Interviewer: The target is a thioredoxin family protein from Adhaeribacter: MTTINNEQELTAFFEGSEQAIITYYLEQECEGCEDLLPVYEELSQEPAYQHIKFGLMLAQPGTIAENLVKQREVPFVAIYKNGEMIKCGTVNSEKEYLKMLRRF

The starting binder is: GPGETPEEADRRHLRSMRGLLSSGYPPSIEELEEAAAALRRIIARAAENPDDEYAEDKRESAEFLLEVFLEELERRRAQ

A model of the two together, with the target as the first chain:
């Protein structure tokens, strides 16, 4: 996965990408993040998905993503086609993450 | 008529929601209200756009984000 640290990197992440998936997480106050991120990282390396650009973003303090991930205690995931969000939600399992990947 | 249709404006707002979700400062109440209004219009138009293969996914995602933004508005207004 490509780590995204700020708005400028987020904008650059979408340049040159037809299919993109972003996972928002927290290092604390998200128990599901610890269990699920390694699973999503492993899936991001599968040859079947090498045409998808995988981004990982630490939710910033005070943002809606931080509040959402903290409240739900699992990563928030959004998929984009040509820069347009086509699906998003909190994702609590490998099965749900695979549904995101297969929706492109 | 104007240079941007209401549908084009709503798509622009949806694209800009990446910033609202993750920018380094919290959005204003006014920005949240505008985003919620755009999301409601997107939901309403989903049933009217059968040729978009992603219409149902976009509707479901807009409903999800609407709930998130309305919860945030409620929290902000209660303070």
């Amino acid at each position: 996965m490509t780590t995204i640290n700020n708005e400028q990197e987020l904008t650059a992440f979408f340049e040159g990408s037809e299919q993109a998936i972003i996972t928002y997480y927290l290092e604390q106050e998200c128990e599901g993040c610890e269990d699920l991120l390694p699973v999503y990282e492993e899936l991001s390396q599968e040859p079947a998905y090498q045409h998808i650009k995988f981004g990982l973003m630490l939710a910033q303090p005070g943002t809606i993503a931080e509040n959402l991930v903290k409240q739900r205690e699992v990563p928030f995931v959004a998929i984009y086609k040509n820069g347009e969000m086509i699906k998003c939600g909190t994702v609590n399992s490998e099965k749900e993450y695979l549904k995101m990947l297969r929706r492109f | 008529g104007p240079g941007e249709t209401p549908e084009e404006a709503d798509r622009r707002h949806l694209r800009s929601m990446r910033g609202l979700l993750s920018s380094g400062y919290p959005p204003s109440i006014e920005e949240l209200e505008e985003a919620a209004a755009a999301l409601r219009r997107i939901i309403a138009r989903a049933a009217e756009n059968p040729d978009d293969e992603y219409a149902e996914d976009k509707r479901e995602s807009a409903e999800f984000l609407l709930e998130v933004f309305l919860e945030e508005l409620e929290r902000r207004r209660a303070q």

Designer: Every structure and change in binding here is predicted, and none is measured.

Interviewer: The first trial is L to M at position 20, in helix 1, where the leucine grazes target I64. True or false: this variant binds less tightly than its parent, the best design so far.

Designer: False; predicted binding is roughly equal, so the parent stays. Methionine only brushes target T63 and I64, probably too lightly to matter.

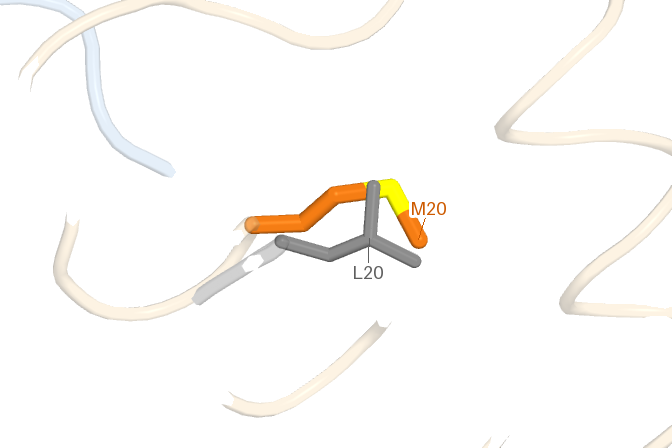
L to M at position 20, with no target residue near enough to draw; close-ups show old side chains gray, new ones orange and target residues blue. These views use one predicted model apiece and draw its polar contacts as dashes; the text follows the consensus of the predictions, so the two can differ.

Interviewer: Would R to A at position 18 strengthen the grip? That helix 1 arginine rests against target F14 and Y80.

Designer: No, modelled binding stays roughly where it was, and the edit is dropped. Alanine scarcely reaches target Y24 and Y80, but binder R15 takes up F14 and binder R11 meets target E84, which may compensate.

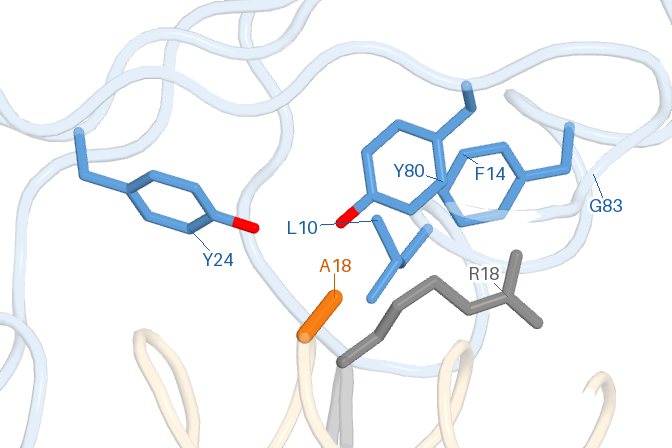
R to A at position 18, with target F14, Y24 and Y80.

Interviewer: Does R to A at position 41 strengthen binding? This helix 2 arginine has no lasting contact with the target.

Designer: Yes, predicted binding is far stronger, and this becomes the parent. The alanine makes no contact either. Binder R11 and L14 now meet target E84, and L14 forms a backbone hydrogen bond with target M85, though other contacts disappear. The effect seems indirect, and the contacts don't establish its cause.

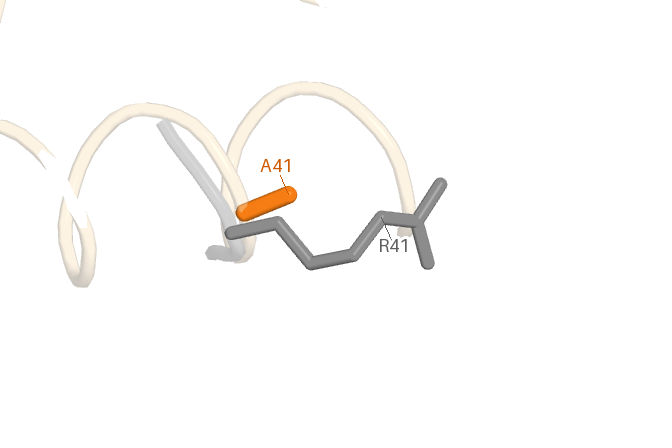
R to A at position 41, with no target residue near enough to draw.

Interviewer: Next come R to A at position 15 and F to E at position 64. The arginine hydrogen-bonds to target N82's backbone and touches G83 and E84; the phenylalanine, in helix 3, lies against target L68 and F76. True or false: this variant binds less tightly.

Designer: True, far less tightly in the prediction. A15 loses touch, and E64 trades hydrophobic contacts for a salt bridge with target R72. That is plausibly a poor trade, but either edit could be responsible.

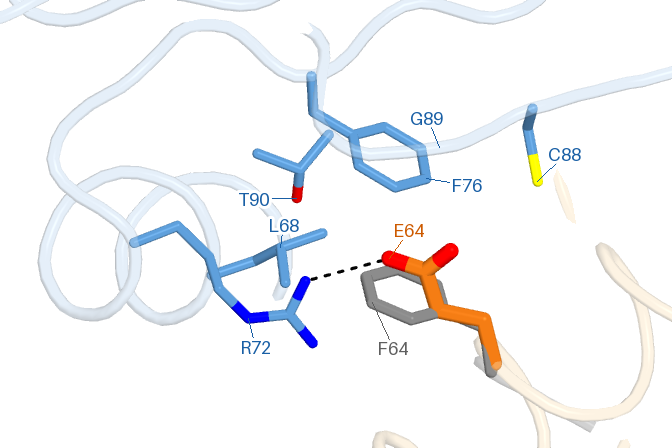
F to E at position 64, with target L68, R72 and F76.

Interviewer: Would R to A at position 18 strengthen the grip of this parent, where the arginine contacts target F14, Y80 and G83?

Designer: No, it greatly weakens the modelled grip. Alanine only skims that patch, binder R15 leaves target N82 and E84, and the backbone bond from binder L14 goes. The neighbors apparently no longer compensate, so an edit tolerated in one parent can be costly in another.

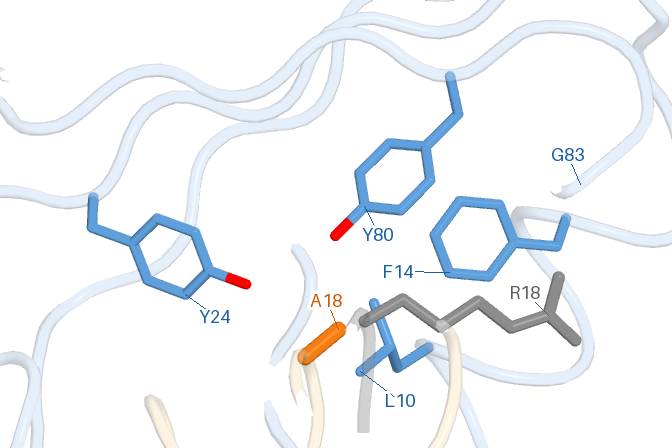
R to A at position 18, with target F14, Y80 and G83.

Interviewer: Does P to Y at position 26 strengthen binding? This loop proline sits against target G62.

Designer: No, computed binding gets much weaker. Tyrosine still meets G62, but helix 1 loses contacts with target E84 and M85. Proline's rigidity may help the loop position that helix.

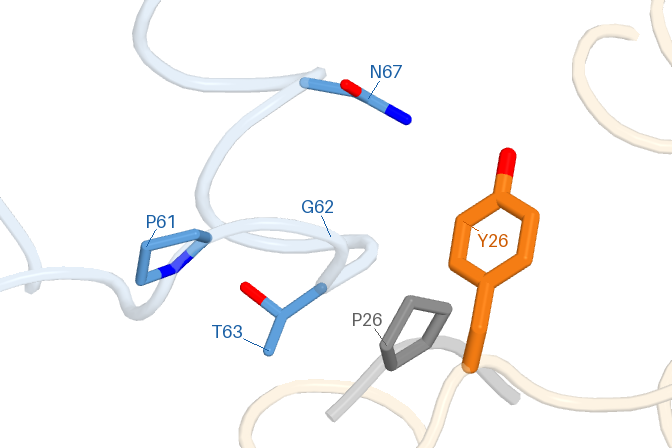
P to Y at position 26, with target G62 and T63.

Interviewer: Now take R to I at position 18 with L to K at position 32. The arginine touches target F14, Y80 and G83; the helix 2 leucine grazes target I64. True or false: this variant binds less tightly.

Designer: True, and by a wide predicted margin. I18 contacts target L10 and Y80, K32 holds nothing, and binder L14 releases target M85. Branched isoleucine may fit poorly, or lysine may disturb the binder's helical packing; the trial can't separate them.

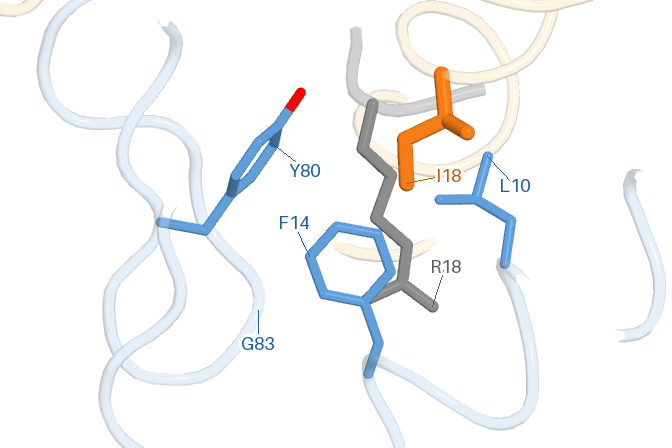
R to I at position 18, with target L10, F14 and Y80.

Interviewer: Would R to M at position 18 with S to D at position 61 strengthen the grip? The arginine has those same contacts, and the helix 3 serine touches target K87 and hydrogen-bonds to C88's backbone.

Designer: Yes, it strengthens predicted binding, and both edits enter the parent. The binder shifts, laying M18 along the target strand from M85 to C88, while D61 forms a salt bridge with K87. Binder R15 also pairs with target E84. A flexible nonpolar chain and a complementary charge plausibly suit this strand, though neither edit can take sole credit.

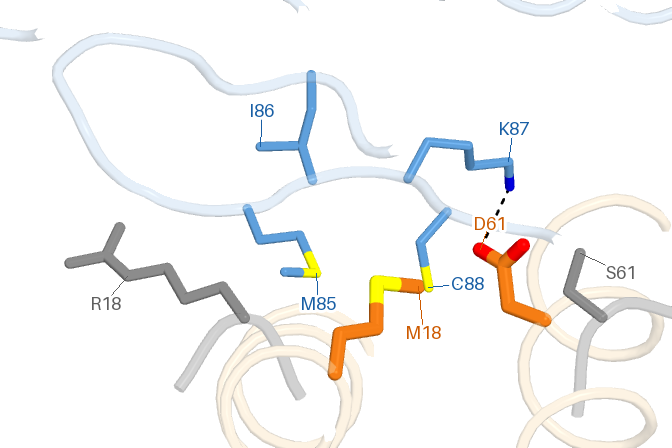
R to M at position 18 and S to D at position 61, with target M85 to C88 and the old binder laid onto the new pose.

Interviewer: Does F to P at position 64 strengthen binding? The ring now covers target F76, C88 and G89.

Designer: No, modelled binding gets far weaker. Proline keeps none of those contacts and probably distorts helix 3 too. Both replacements tried here remove the ring, which suggests that this patch needs hydrophobic bulk.

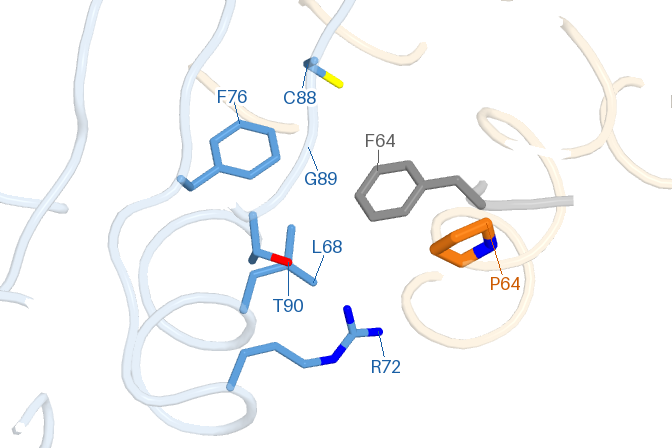
F to P at position 64, with target F76, C88 and G89.

Interviewer: Consider M to A at position 18 with V to I at position 68. The methionine spans target M85 to C88, and the helix 3 valine touches target L68. True or false: this variant binds less tightly.

Designer: True, it is predicted to bind less tightly. Binder I68 keeps the valine's contact, while A18 reaches only M85. Lost coverage of the strand is the likelier cause, although the edits came together.

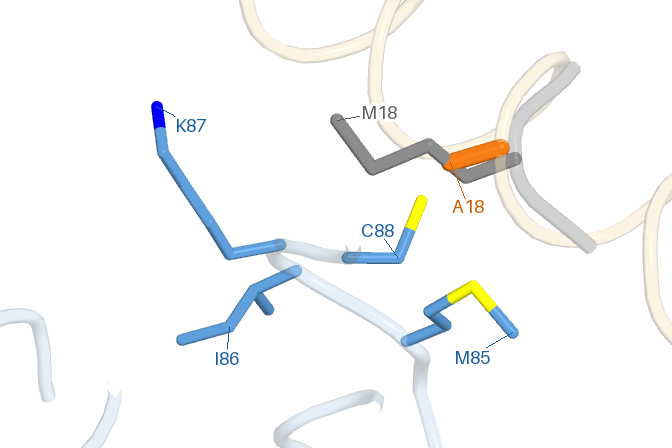
M to A at position 18, with target M85 to C88.

Interviewer: Would D to W at position 61 strengthen the grip? The aspartate pairs with target K87.

Designer: No, the computed grip weakens sharply. Tryptophan spreads across target M85 to C88 but gives up the salt bridge, and may crowd the stretch that binder M18 occupies. Touching more of the target need not help.

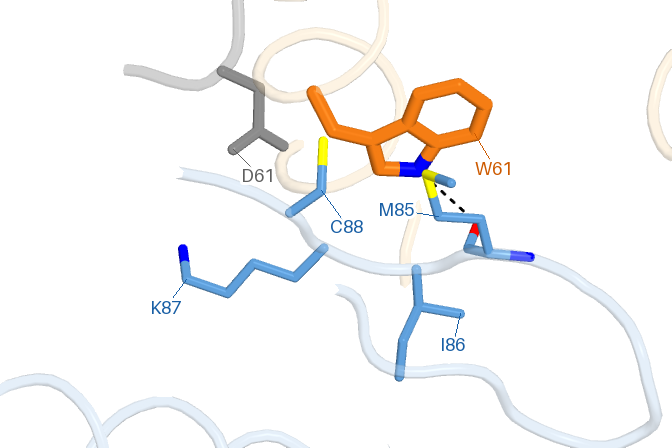
D to W at position 61, with target M85 to C88.

Interviewer: Does E to K at position 71 strengthen binding? This helix 3 glutamate forms a salt bridge with target R72.

Designer: No, predicted binding gets weaker. Lysine rests against target Q71 instead, and the binder shifts, with R15 and M18 leaving target I86. Reversing the charge probably replaces attraction to R72 with repulsion.

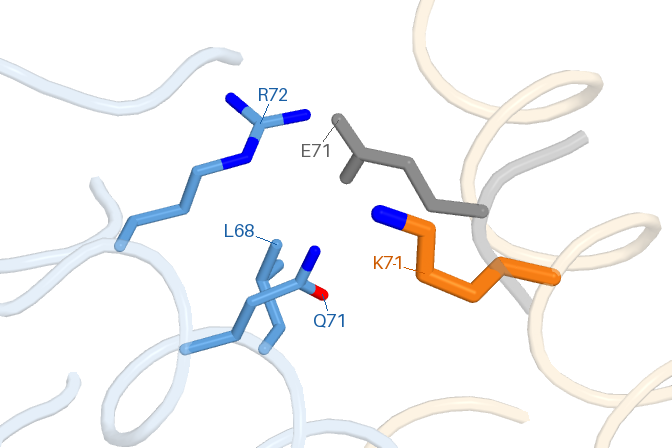
E to K at position 71, with target Q71 and R72.

Interviewer: Next are S to A at position 22 and E to D at position 72. The helix 1 serine touches target Y24; the helix 3 glutamate touches target I64 and hydrogen-bonds to N67. True or false: this variant binds less tightly.

Designer: True, modelled binding is weaker. A22 keeps Y24 and D72 keeps I64, but the hydrogen bond goes, perhaps because aspartate is too short. Binder R15 and M18 also lose contacts, and neither edit is tested alone.

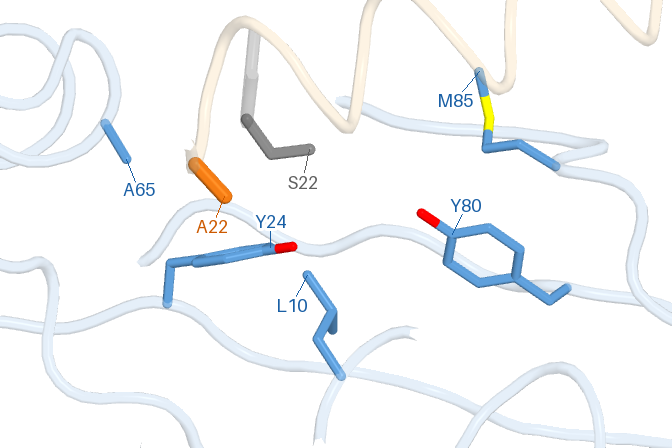
S to A at position 22, with target Y24.

Interviewer: Would M to R at position 18 with P to K at position 26 strengthen the grip? The methionine lines target M85 to C88, and the proline now just brushes target G62.

Designer: No, it weakens the expected grip. R18 hydrogen-bonds to target I86's backbone but brings positive charge close to K87. K26 meets G62, while binder L21 loses its backbone bonds to target I64 and A65. Repulsion or a looser loop could each contribute.

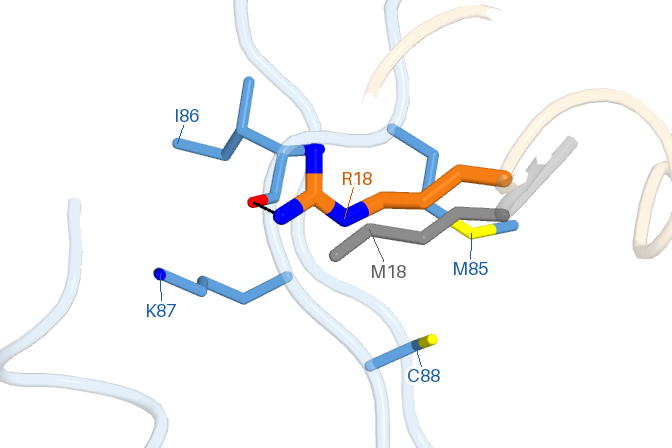
M to R at position 18, with target I86 and K87.

Interviewer: Does G to H at position 19 with S to P at position 23 strengthen binding? The helix 1 glycine grazes target M85, and the loop serine grazes target T63.

Designer: No, predicted binding falls steeply. H19 finds no stable partner, P23 touches target Y24 while binder S22 loses it, and binder L21's backbone bonds vanish. Either edit might reshape the end of helix 1.

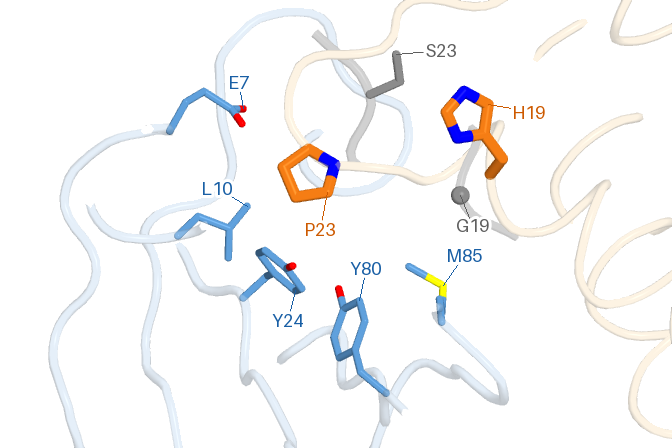
G to H at position 19 and S to P at position 23, with target Y24 and M85.

Interviewer: Take D to Y at position 61 with E to V at position 72. The aspartate pairs with target K87, and the glutamate contacts target I64 and N67. True or false: this variant binds less tightly.

Designer: True, much less tightly as modelled. Y61 covers target M85 to C88 and hydrogen-bonds to M85's backbone, while V72 hardly reaches I64. The binder shifts and loses both original polar links, plus its R15 bridge to target E84. This echoes the tryptophan result, though valine may share the blame.

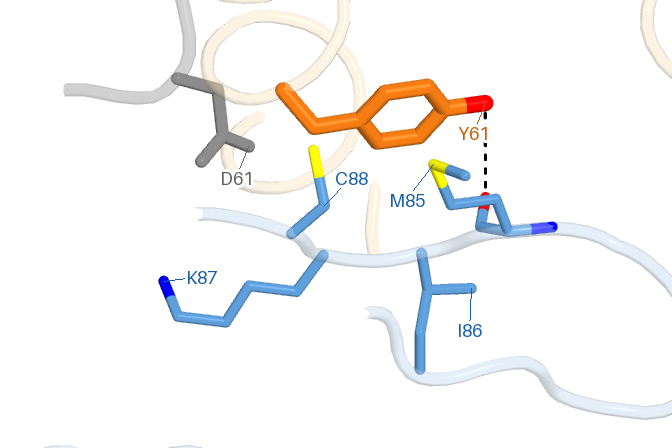
D to Y at position 61, with target M85 to C88.

Interviewer: Would L to R at position 21 strengthen the grip? This helix 1 leucine nestles against target I64 and F76, with backbone hydrogen bonds to I64 and A65.

Designer: No, it greatly weakens the predicted grip. The binder adopts a different pose, with the arginine against target T63. The hydrophobic site probably cannot accommodate its charge.

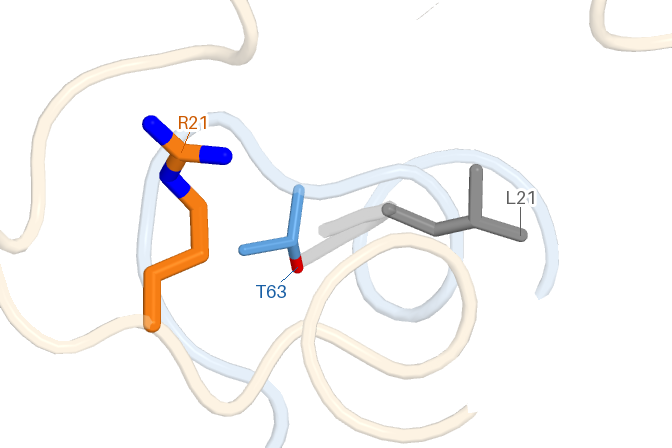
L to R at position 21, with target T63 and the old binder laid onto the new pose.

Interviewer: Which design is best overall?

Designer: The one carrying R to A at position 41, R to M at position 18 and S to D at position 61, predicted to bind far better than the start: GPGETPEEADRRHLRSMMGLLSSGYPPSIEELEEAAAALRAIIARAAENPDDEYAEDKREDAEFLLEVFLEELERRRAQ

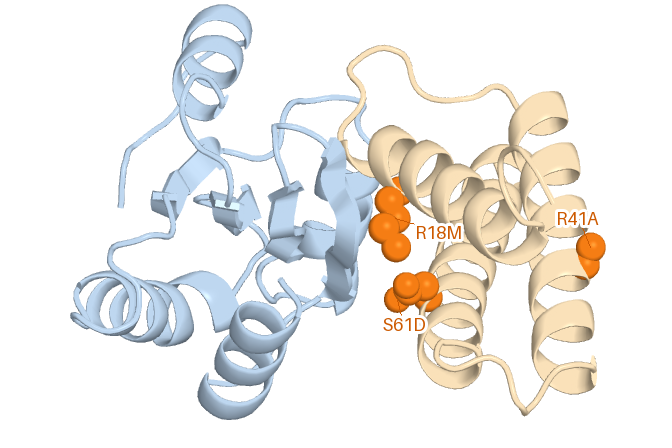
The final complex, with the target pale blue, the binder pale orange and side chains that differ from the start as orange spheres.

Interviewer: What does this target want from a binder?

Designer: The predictions favor a hydrophobic center, with binder L21 and F64 against target F76, binder L21 and F69 against target I64, and binder M18 along the strand from M85 to C88. Around it, they favor matched charges: binder D61 with target K87, binder E71 with target R72, and binder R15 with target E84. Binder E72 appears long enough to reach target N67, although its role is never isolated. Away from the interface, they prefer alanine to arginine at binder position 41.

They disfavor charged replacements for binder L21 or F64, proline at 64, large aromatics at 61 and lysine at 71. They also favor leaving the end of helix 1 and its loop intact, including binder P26.